Designing a nanobody against a Methanobrevibacter MogA/MoaB protein

The binder covers a largely helical surface of a MogA/MoaB family molybdenum cofactor biosynthesis protein from Methanobrevibacter, where acidic side chains surround an exposed leucine and tyrosine, with lysines at the edges. Everything said here about structures and binding is computed, not measured.

Target: MESKTTKEHQNASSKDITCGIITLSDSRSKKEDLSGDYLESEITERYSLKSRLVIKDERQDLLDAINKMVDENIDVILTNGGTGLSVRDITVETVEELFDKKIDGFGEIFRHESYLEIGSGALLSRATAGVYKNSCIFSMPGSPNAVKTACKIIIDELPHIVHHAQK

Starting nanobody: QVQLVETGGGSVQAGDSLTLSCAASERIFNIFREGWYRQVPGKEREPVAALLIRLGRTNYADSVEGRFTISRDNAKNTMYLRMSSLKPEDTAVYYCAAYTFSGDADDWGYWGQGTQVTVSS

Predicted structure:
Amino acid sequence: MESKTTKEHQNASSKDITCGIITLSDSRSKKEDLSGDYLESEITERYSLKSRLVIKDERQDLLDAINKMVDENIDVILTNGGTGLSVRDITVETVEELFDKKIDGFGEIFRHESYLEIGSGALLSRATAGVYKNSCIFSMPGSPNAVKTACKIIIDELPHIVHHAQK
Amino acid sequence: QVQLVETGGGSVQAGDSLTLSCAASERIFNIFREGWYRQVPGKEREPVAALLIRLGRTNYADSVEGRFTISRDNAKNTMYLRMSSLKPEDTAVYYCAAYTFSGDADDWGYWGQGTQVTVSS
Repeated sequence: MESKTTKEHQNASSKDITCGIITLSDSRSKKEDLSGDYLESEITERYSLKSRLVIKDERQDLLDAINKMVDENIDVILTNGGTGLSVRDITVETVEELFDKKIDGFGEIFRHESYLEIGSGALLSRATAGVYKNSCIFSMPGSPNAVKTACKIIIDELPHIVHHAQK
Repeated sequence: QVQLVETGGGSVQAGDSLTLSCAASERIFNIFREGWYRQVPGKEREPVAALLIRLGRTNYADSVEGRFTISRDNAKNTMYLRMSSLKPEDTAVYYCAAYTFSGDADDWGYWGQGTQVTVSS
């Protein structure tokens, strides 16, 4: 079992992580954003939520939102939505152009977990993550099930990931 | 296995008030959001009100803001929707839902079977 001192240090550092949430959707608003509500509830249980935005599926809106959050020294940016294959789906391409370093494992584990849940439909499950300046960005599909899966993978690992990304 | 049951629906006149209740047949753990939705036949189900349990925040559709109030009685494990100043446009089947962090009946949570609210001019 972990020592009491180790648990106390982990708990203390977990409270220092700041997060932002970006929902990309042409249709959703904060009043009816289940996936964003889930992410907010998970984040505020463990960390500090500094900003939450709902924006349209537009490249420039996403760039502006990300850079604003980076300028506010937000440690982790979680985006949901805009990851499909239509011309309106710009999230993956946009964020990957920003990354200084890609966190390949996130997308790989996400599709693995998605495959266990939905089979070969996971071929269409686009998720990506990376380091941009001093922030970590995790982008995932916008469905309620997708954000639940993403949180299962990353939510307890965020302090560790941030620590390494900000060295 | 867990069932949500709506009660309190019925027929009323425009300007009247009704309070809907939503109770679970068993306690549901790890709820992060509860809500009320409504559906007019032939149309999609639309959100009406939501309560983010751990955050203590409420959200309302623009069409009902100021007239409807969502609340929860933890001791009775019951959620309520107080509807005042009812309009004929509020006529619909009203559904309650509870969304959990874990195991869902569909993606997220549990739904009731609905209760009819009819508002006459």

Numbering is sequential along each chain. Replacements are always in the binder, and each trial is compared with the working design, the best so far.

The first trial changes Asn59 to Gln, Phe101 to Tyr and Gly103 to Phe, and the target is predicted to be bound less well. In CDR3, Phe101 originally rests against target Tyr38 and Gly103 grazes target Lys148, while Asn59 in CDR2 brushes target Lys30 and Lys31. All three grow, so crowding is possible, but the variant has no reliable pose to check.

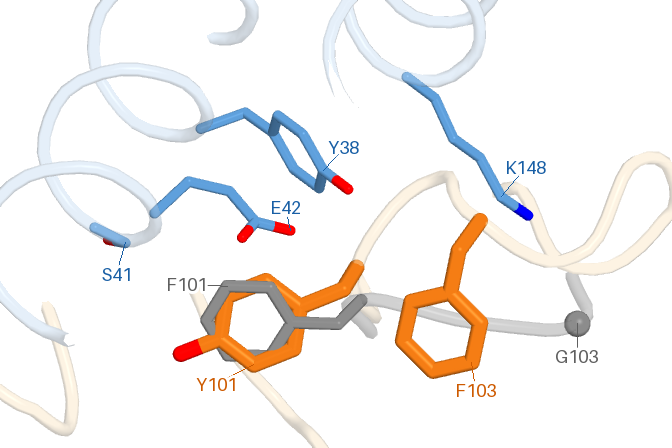
Phe101 to Tyr and Gly103 to Phe on the earlier pose near target Tyr38 and Lys148, with old side chains gray, new ones orange and target residues blue. The close-ups each come from a single predicted structure, whose polar contacts are dashed; some don't hold up in repeat predictions, and the text doesn't count them.

Next come Asp104 to Pro and Ala105 to Leu in CDR3, which raise predicted binding. Position 104 still only grazes target Lys148, and 105 has no steady contact either way, but the backbone of binder Gly103 gains a hydrogen bond to that lysine. Proline restricts backbone motion, so the loop may be better organized. Both carry forward.

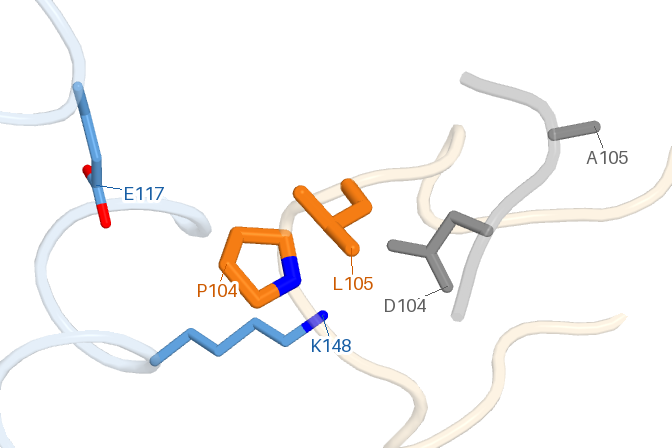
Asp104 to Pro and Ala105 to Leu near target Glu117 and Lys148, with the old binder laid onto the new pose.

Scoring Leu52 to Gly with Gly103 to Thr suggests much poorer binding. Leu52 in CDR2 normally lies against target Asp37, and glycine removes that side chain, while threonine constrains the backbone that bonds to target Lys148. No dependable pose emerges, and either could be responsible.

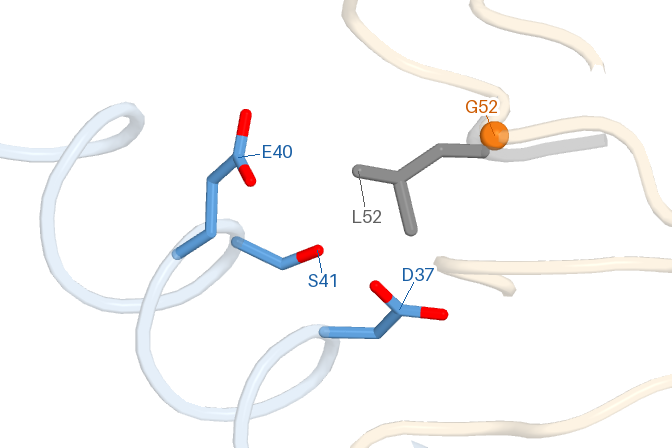
Leu52 to Gly on the earlier pose, beside target Asp37, Glu40 and Ser41.

Given Phe32 to Trp and Arg54 to Leu, the model expects greatly diminished binding. Phe32 in CDR1 nestles among target Leu34, Asp37, Tyr38 and Ser41, and Arg54 in CDR2 meets target Glu45. The variant cannot be placed confidently. Tryptophan may be too large, and leucine gives up a positive charge beside an acid.

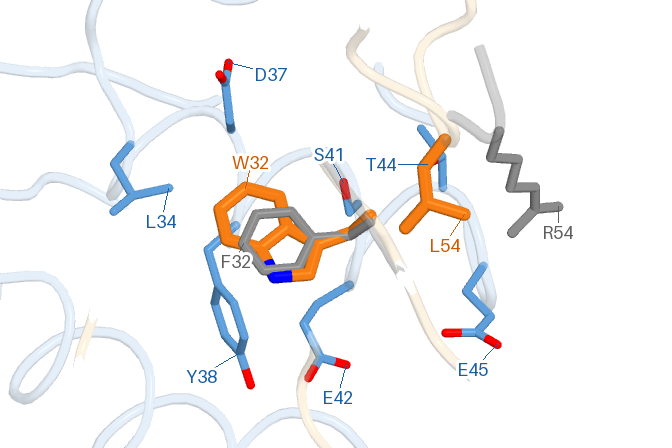
Phe32 to Trp and Arg54 to Leu on the earlier pose, with target Leu34, Tyr38 and Glu45.

Changing Arg54 to Met and Gly103 to Tyr sharply weakens predicted binding, again without a trustworthy pose. The charge facing target Glu45 goes, and a large ring arrives beside target Lys148. Each position has now changed only in losing variants, though never alone.

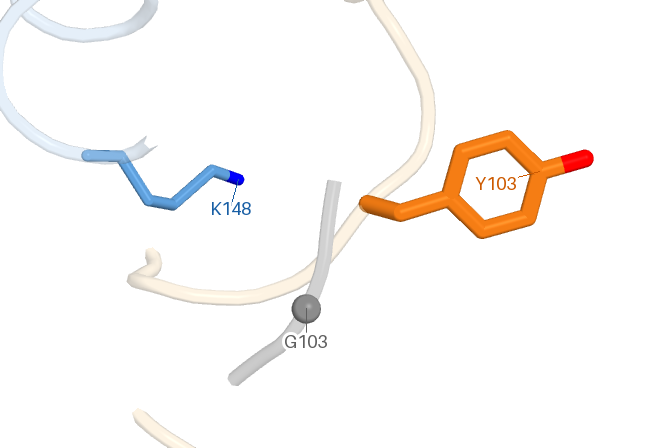
Gly103 to Tyr beside target Lys148.

Following Trp108 to Val, the target should be bound less well, according to the model. This CDR3 tryptophan touches target Tyr38, Pro144, Asn145 and Lys148. The valine variant has no convincing pose, perhaps because a short, branched side chain cannot support the loop as a ring does.

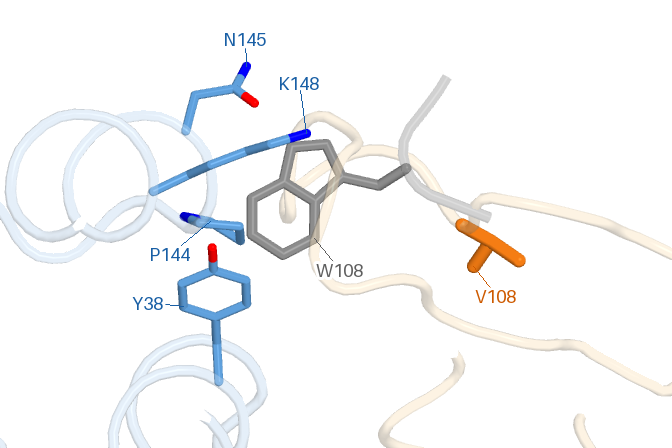
Trp108 to Val on the earlier pose, near target Tyr38, Pro144, Asn145 and Lys148.

Here Leu55 to Ile, in CDR2, raises predicted binding. Leucine contacts target Glu40, while isoleucine reaches both Glu40 and Thr44. The two are equal in size, so branching closer to the backbone probably fits this helix face better. Ile55 joins the working design.

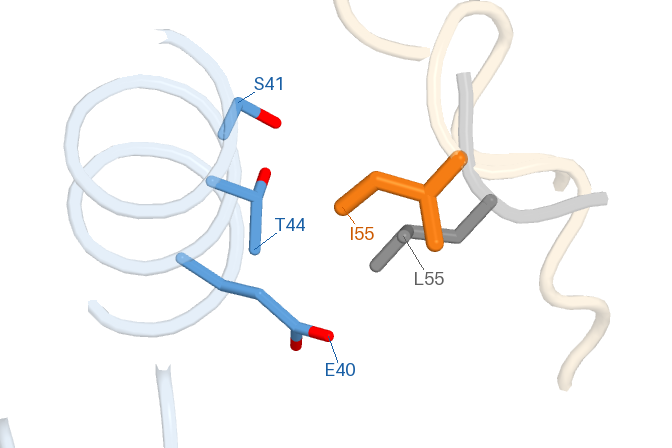
Leu55 to Ile beside target Glu40, Ser41 and Thr44.

Scoring Glu34 to Met with Ser102 to Arg suggests essentially unchanged binding. Binder position 34, in CDR1, makes no lasting contact in either form. Ser102 in CDR3 makes none either, and the arginine ends up near target Arg46, a like charge. Neither replacement is kept.

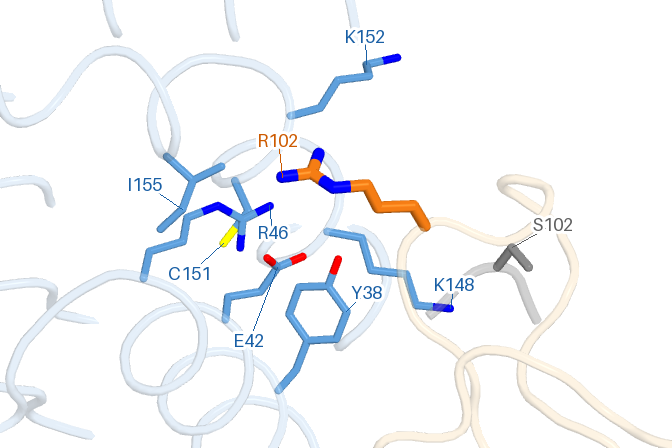
Ser102 to Arg, with target Glu42, Arg46 and Lys148 among the surrounding residues.

Given Ile53 to Val and Trp108 to Phe, the model expects improved binding. Position 53 in CDR2 stays out of contact. Phe108 gives up the tryptophan's contacts, now with target Leu34 and Pro144, while binder Phe101 gains one with target Glu45. CDR3 may be settling differently, though the credit cannot be divided. Both are kept.

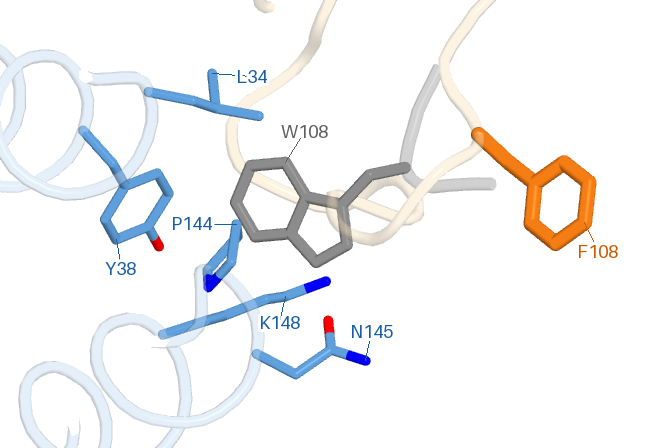
Trp108 to Phe near target Leu34, Tyr38 and Pro144.

Changing Leu52 to Val and Ser102 to Arg weakens predicted binding. Valine keeps target Asp37 but no longer reaches Glu40, and binder Ile55 loses target Thr44. Arg102 drops the backbone hydrogen bond that Ser102 now makes to target Lys148, although binder Thr100 picks one up. Thinner CDR2 packing may contribute.

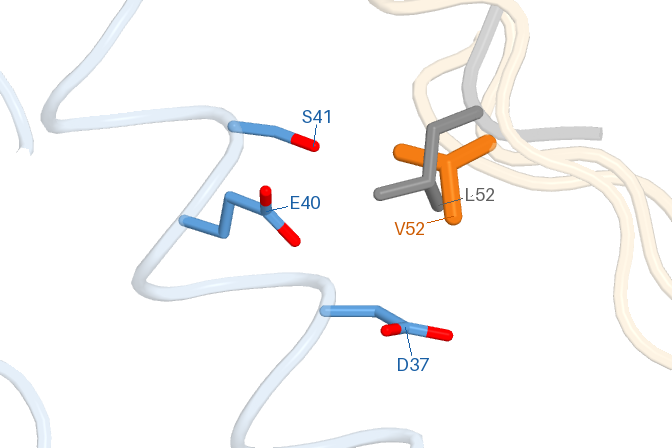
Leu52 to Val beside target Asp37, Glu40 and Ser41.

Following Tyr99 to Arg in CDR3, the target is predicted to be bound far less well. Both side chains lie against target Leu34, but other contacts shift. Binder Arg33 stops packing against target Asp37, Asn59 leaves target Lys31, and Phe101 trades its backbone bond to target Tyr38 for one to Lys148. Binder Arg54 gains a salt bridge with target Glu42 but approaches Arg46. The added charge seems to unsettle the wider interface.

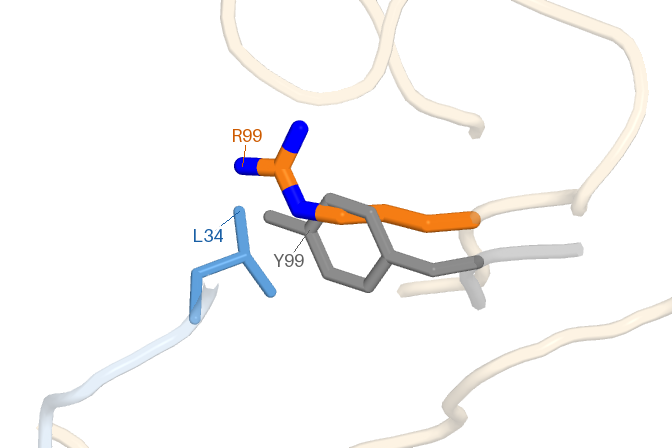
Tyr99 to Arg beside target Leu34.

Here Leu52 to Val with Asp106 to Gly lowers predicted binding. Valine again misses target Glu40. In CDR3, Gly106 forms a backbone hydrogen bond with target Asn145, which the aspartate only brushes, but binder Phe101 loses its bond to target Tyr38 and its contact with Glu45. Glycine may loosen the loop.

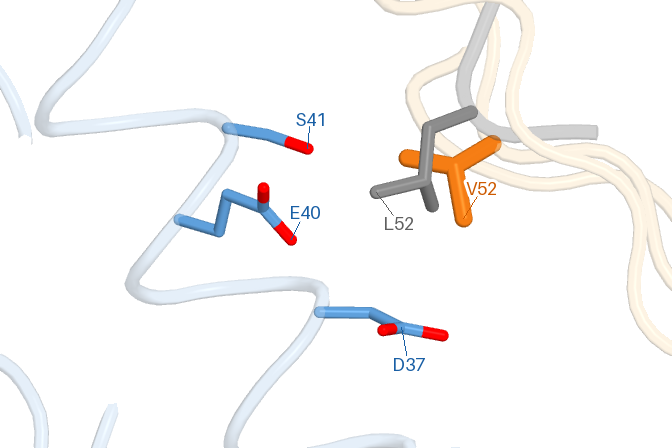
Leu52 to Val, with target Asp37, Glu40 and Ser41 nearby.

Scoring Phe29 to Leu suggests about the same binding. Neither side chain at this CDR1 position touches the target consistently, which fits the result. Phe29 stays.

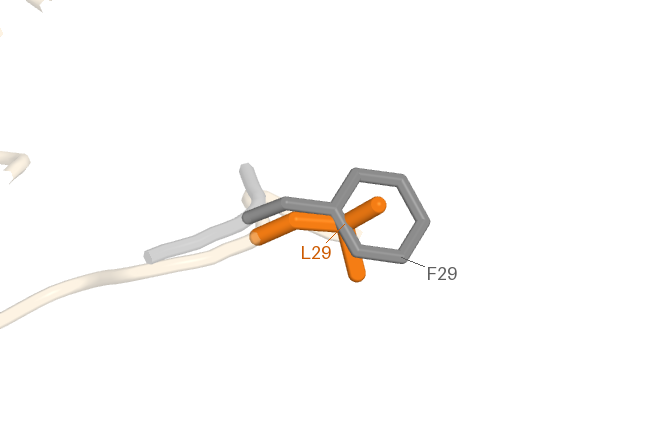
Phe29 to Leu, with no target residue close enough to draw.

Given Leu52 to Val, Asp106 to Gly and Asp107 to Glu, the model expects diminished binding. Val52 misses target Glu40, Gly106 only skims target Leu34 and Pro144, and Phe101 suffers the same losses as before. Position 107 makes no steady contact, and lengthening it does not rescue the other two.

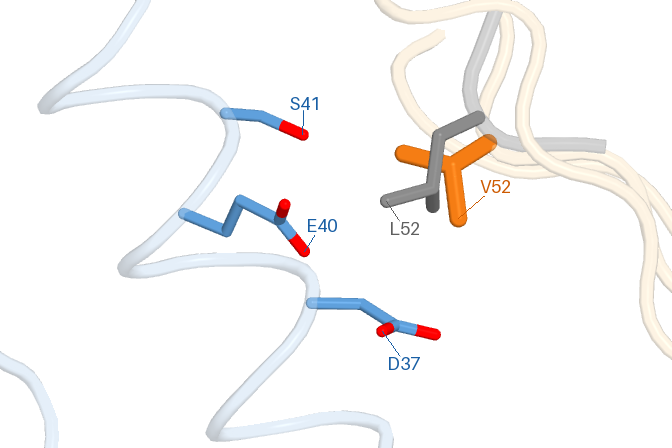
Leu52 to Val opposite target Asp37, Glu40 and Ser41.

Changing Arg33 to Phe greatly weakens predicted binding. This CDR1 arginine forms salt bridges with target Glu32 and Asp37 and lies against Leu34. Phenylalanine leaves no reliable pose, plausibly because a rigid, nonpolar ring suits these acidic surroundings poorly.

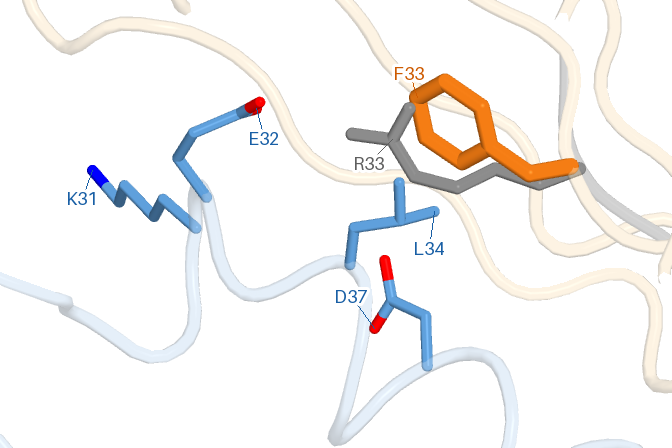
Arg33 to Phe on the earlier pose, near target Glu32, Leu34 and Asp37.

Following Phe29 to Leu, Leu52 to Val and Gly109 to Asp, the target is predicted to be bound much less well. Positions 29 and 109 remain out of contact, but Val52 misses target Glu40, binder Arg33 lets go of target Asp37, and Ile55 loses target Thr44. Since Leu29 alone changes little and other Val52 variants fall less, Asp109 in CDR3 is a suspect.

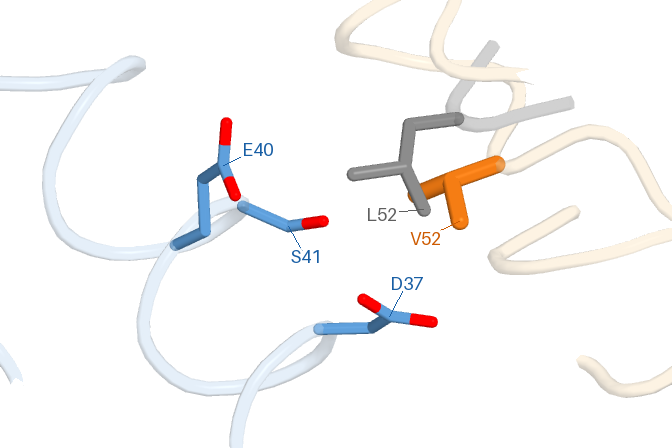
Leu52 to Val next to target Asp37, Glu40 and Ser41.

Here Leu52 to Gly with Leu105 to His lowers predicted binding sharply, leaving no dependable pose. Leu52 covers target Asp37 and Glu40, and Leu105 by now rests on target Lys148. Removing one leucine and making the other polar probably costs packing in both loops.

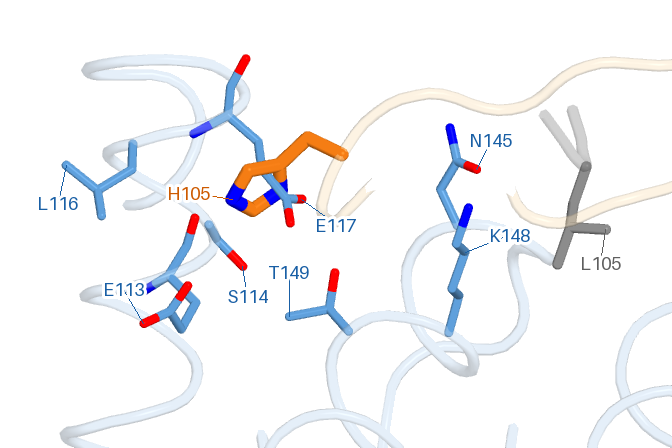
Leu105 to His on the earlier pose, near target Glu117, Asn145 and Lys148.

Scoring Leu52 to Val, Tyr99 to Glu and Ser102 to Arg suggests better binding. Val52 misses target Glu40, Glu99 leaves target Leu34, and Arg102 keeps the backbone bond to target Lys148. Binder Arg54, Ile55 and Asn59 gain contacts with target Ser41, Asp37 and the Lys31 backbone respectively, while Arg33 loses Asp37 and Ile55 loses Thr44. Val52 and Arg102 lose on the same background without Glu99, so the glutamate makes the difference in this combination. With no steady target contact, it presumably acts indirectly, perhaps through charges within the binder. All three are kept.

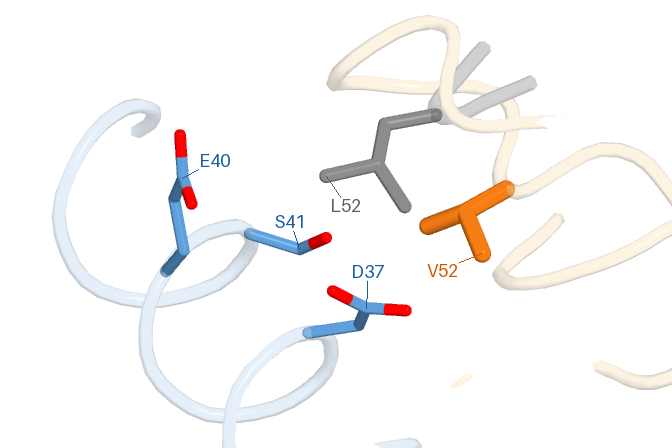
Leu52 to Val facing target Asp37, Glu40 and Ser41.

That design is the best overall, predicted to bind far better than the start, with moderate confidence in its interface. It carries Val52, Val53, Ile55, Glu99, Arg102, Pro104, Leu105 and Phe108.

Final nanobody: QVQLVETGGGSVQAGDSLTLSCAASERIFNIFREGWYRQVPGKEREPVAALVVRIGRTNYADSVEGRFTISRDNAKNTMYLRMSSLKPEDTAVYYCAAETFRGPLDDFGYWGQGTQVTVSS

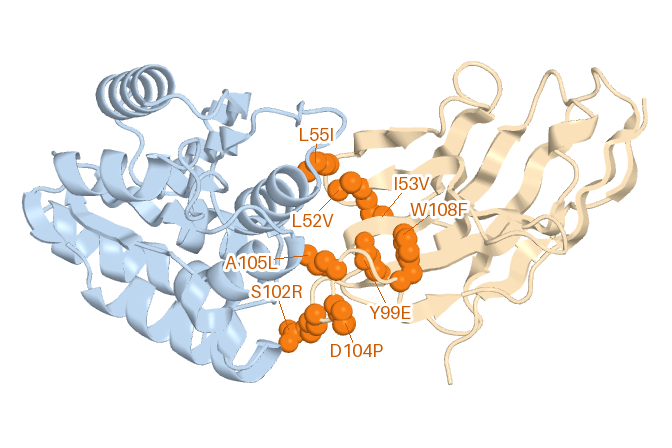
The final complex, with the target pale blue, the binder pale orange and side chains that differ from the start as orange spheres.

The predictions favor a binder that combines ring packing with positive charge along the target's acidic helix. Binder Phe32 and Phe101 cover target Tyr38 and Ser41, Arg54 pairs with target Glu45, and Arg57 with target Asp37 and Glu40. Arg33 is worth keeping, though it ends up touching only target Leu34. Aliphatic side chains suit 52 and 55, with isoleucine preferred at 55 and valine at 52 succeeding only alongside Glu99.

At the edges, the modelled interface holds target Lys31 with binder Asn59 and Glu65, and target Lys148 with the backbone at 102 and 103, while Leu105 lies across target Tyr38 and Pro144. The predictions argue against Phe33, Arg99 and Val108. More tentatively, since these were only tried in combinations, they disfavor glycine at 52 or 106, uncharged residues at 54, and anything larger than glycine at 103.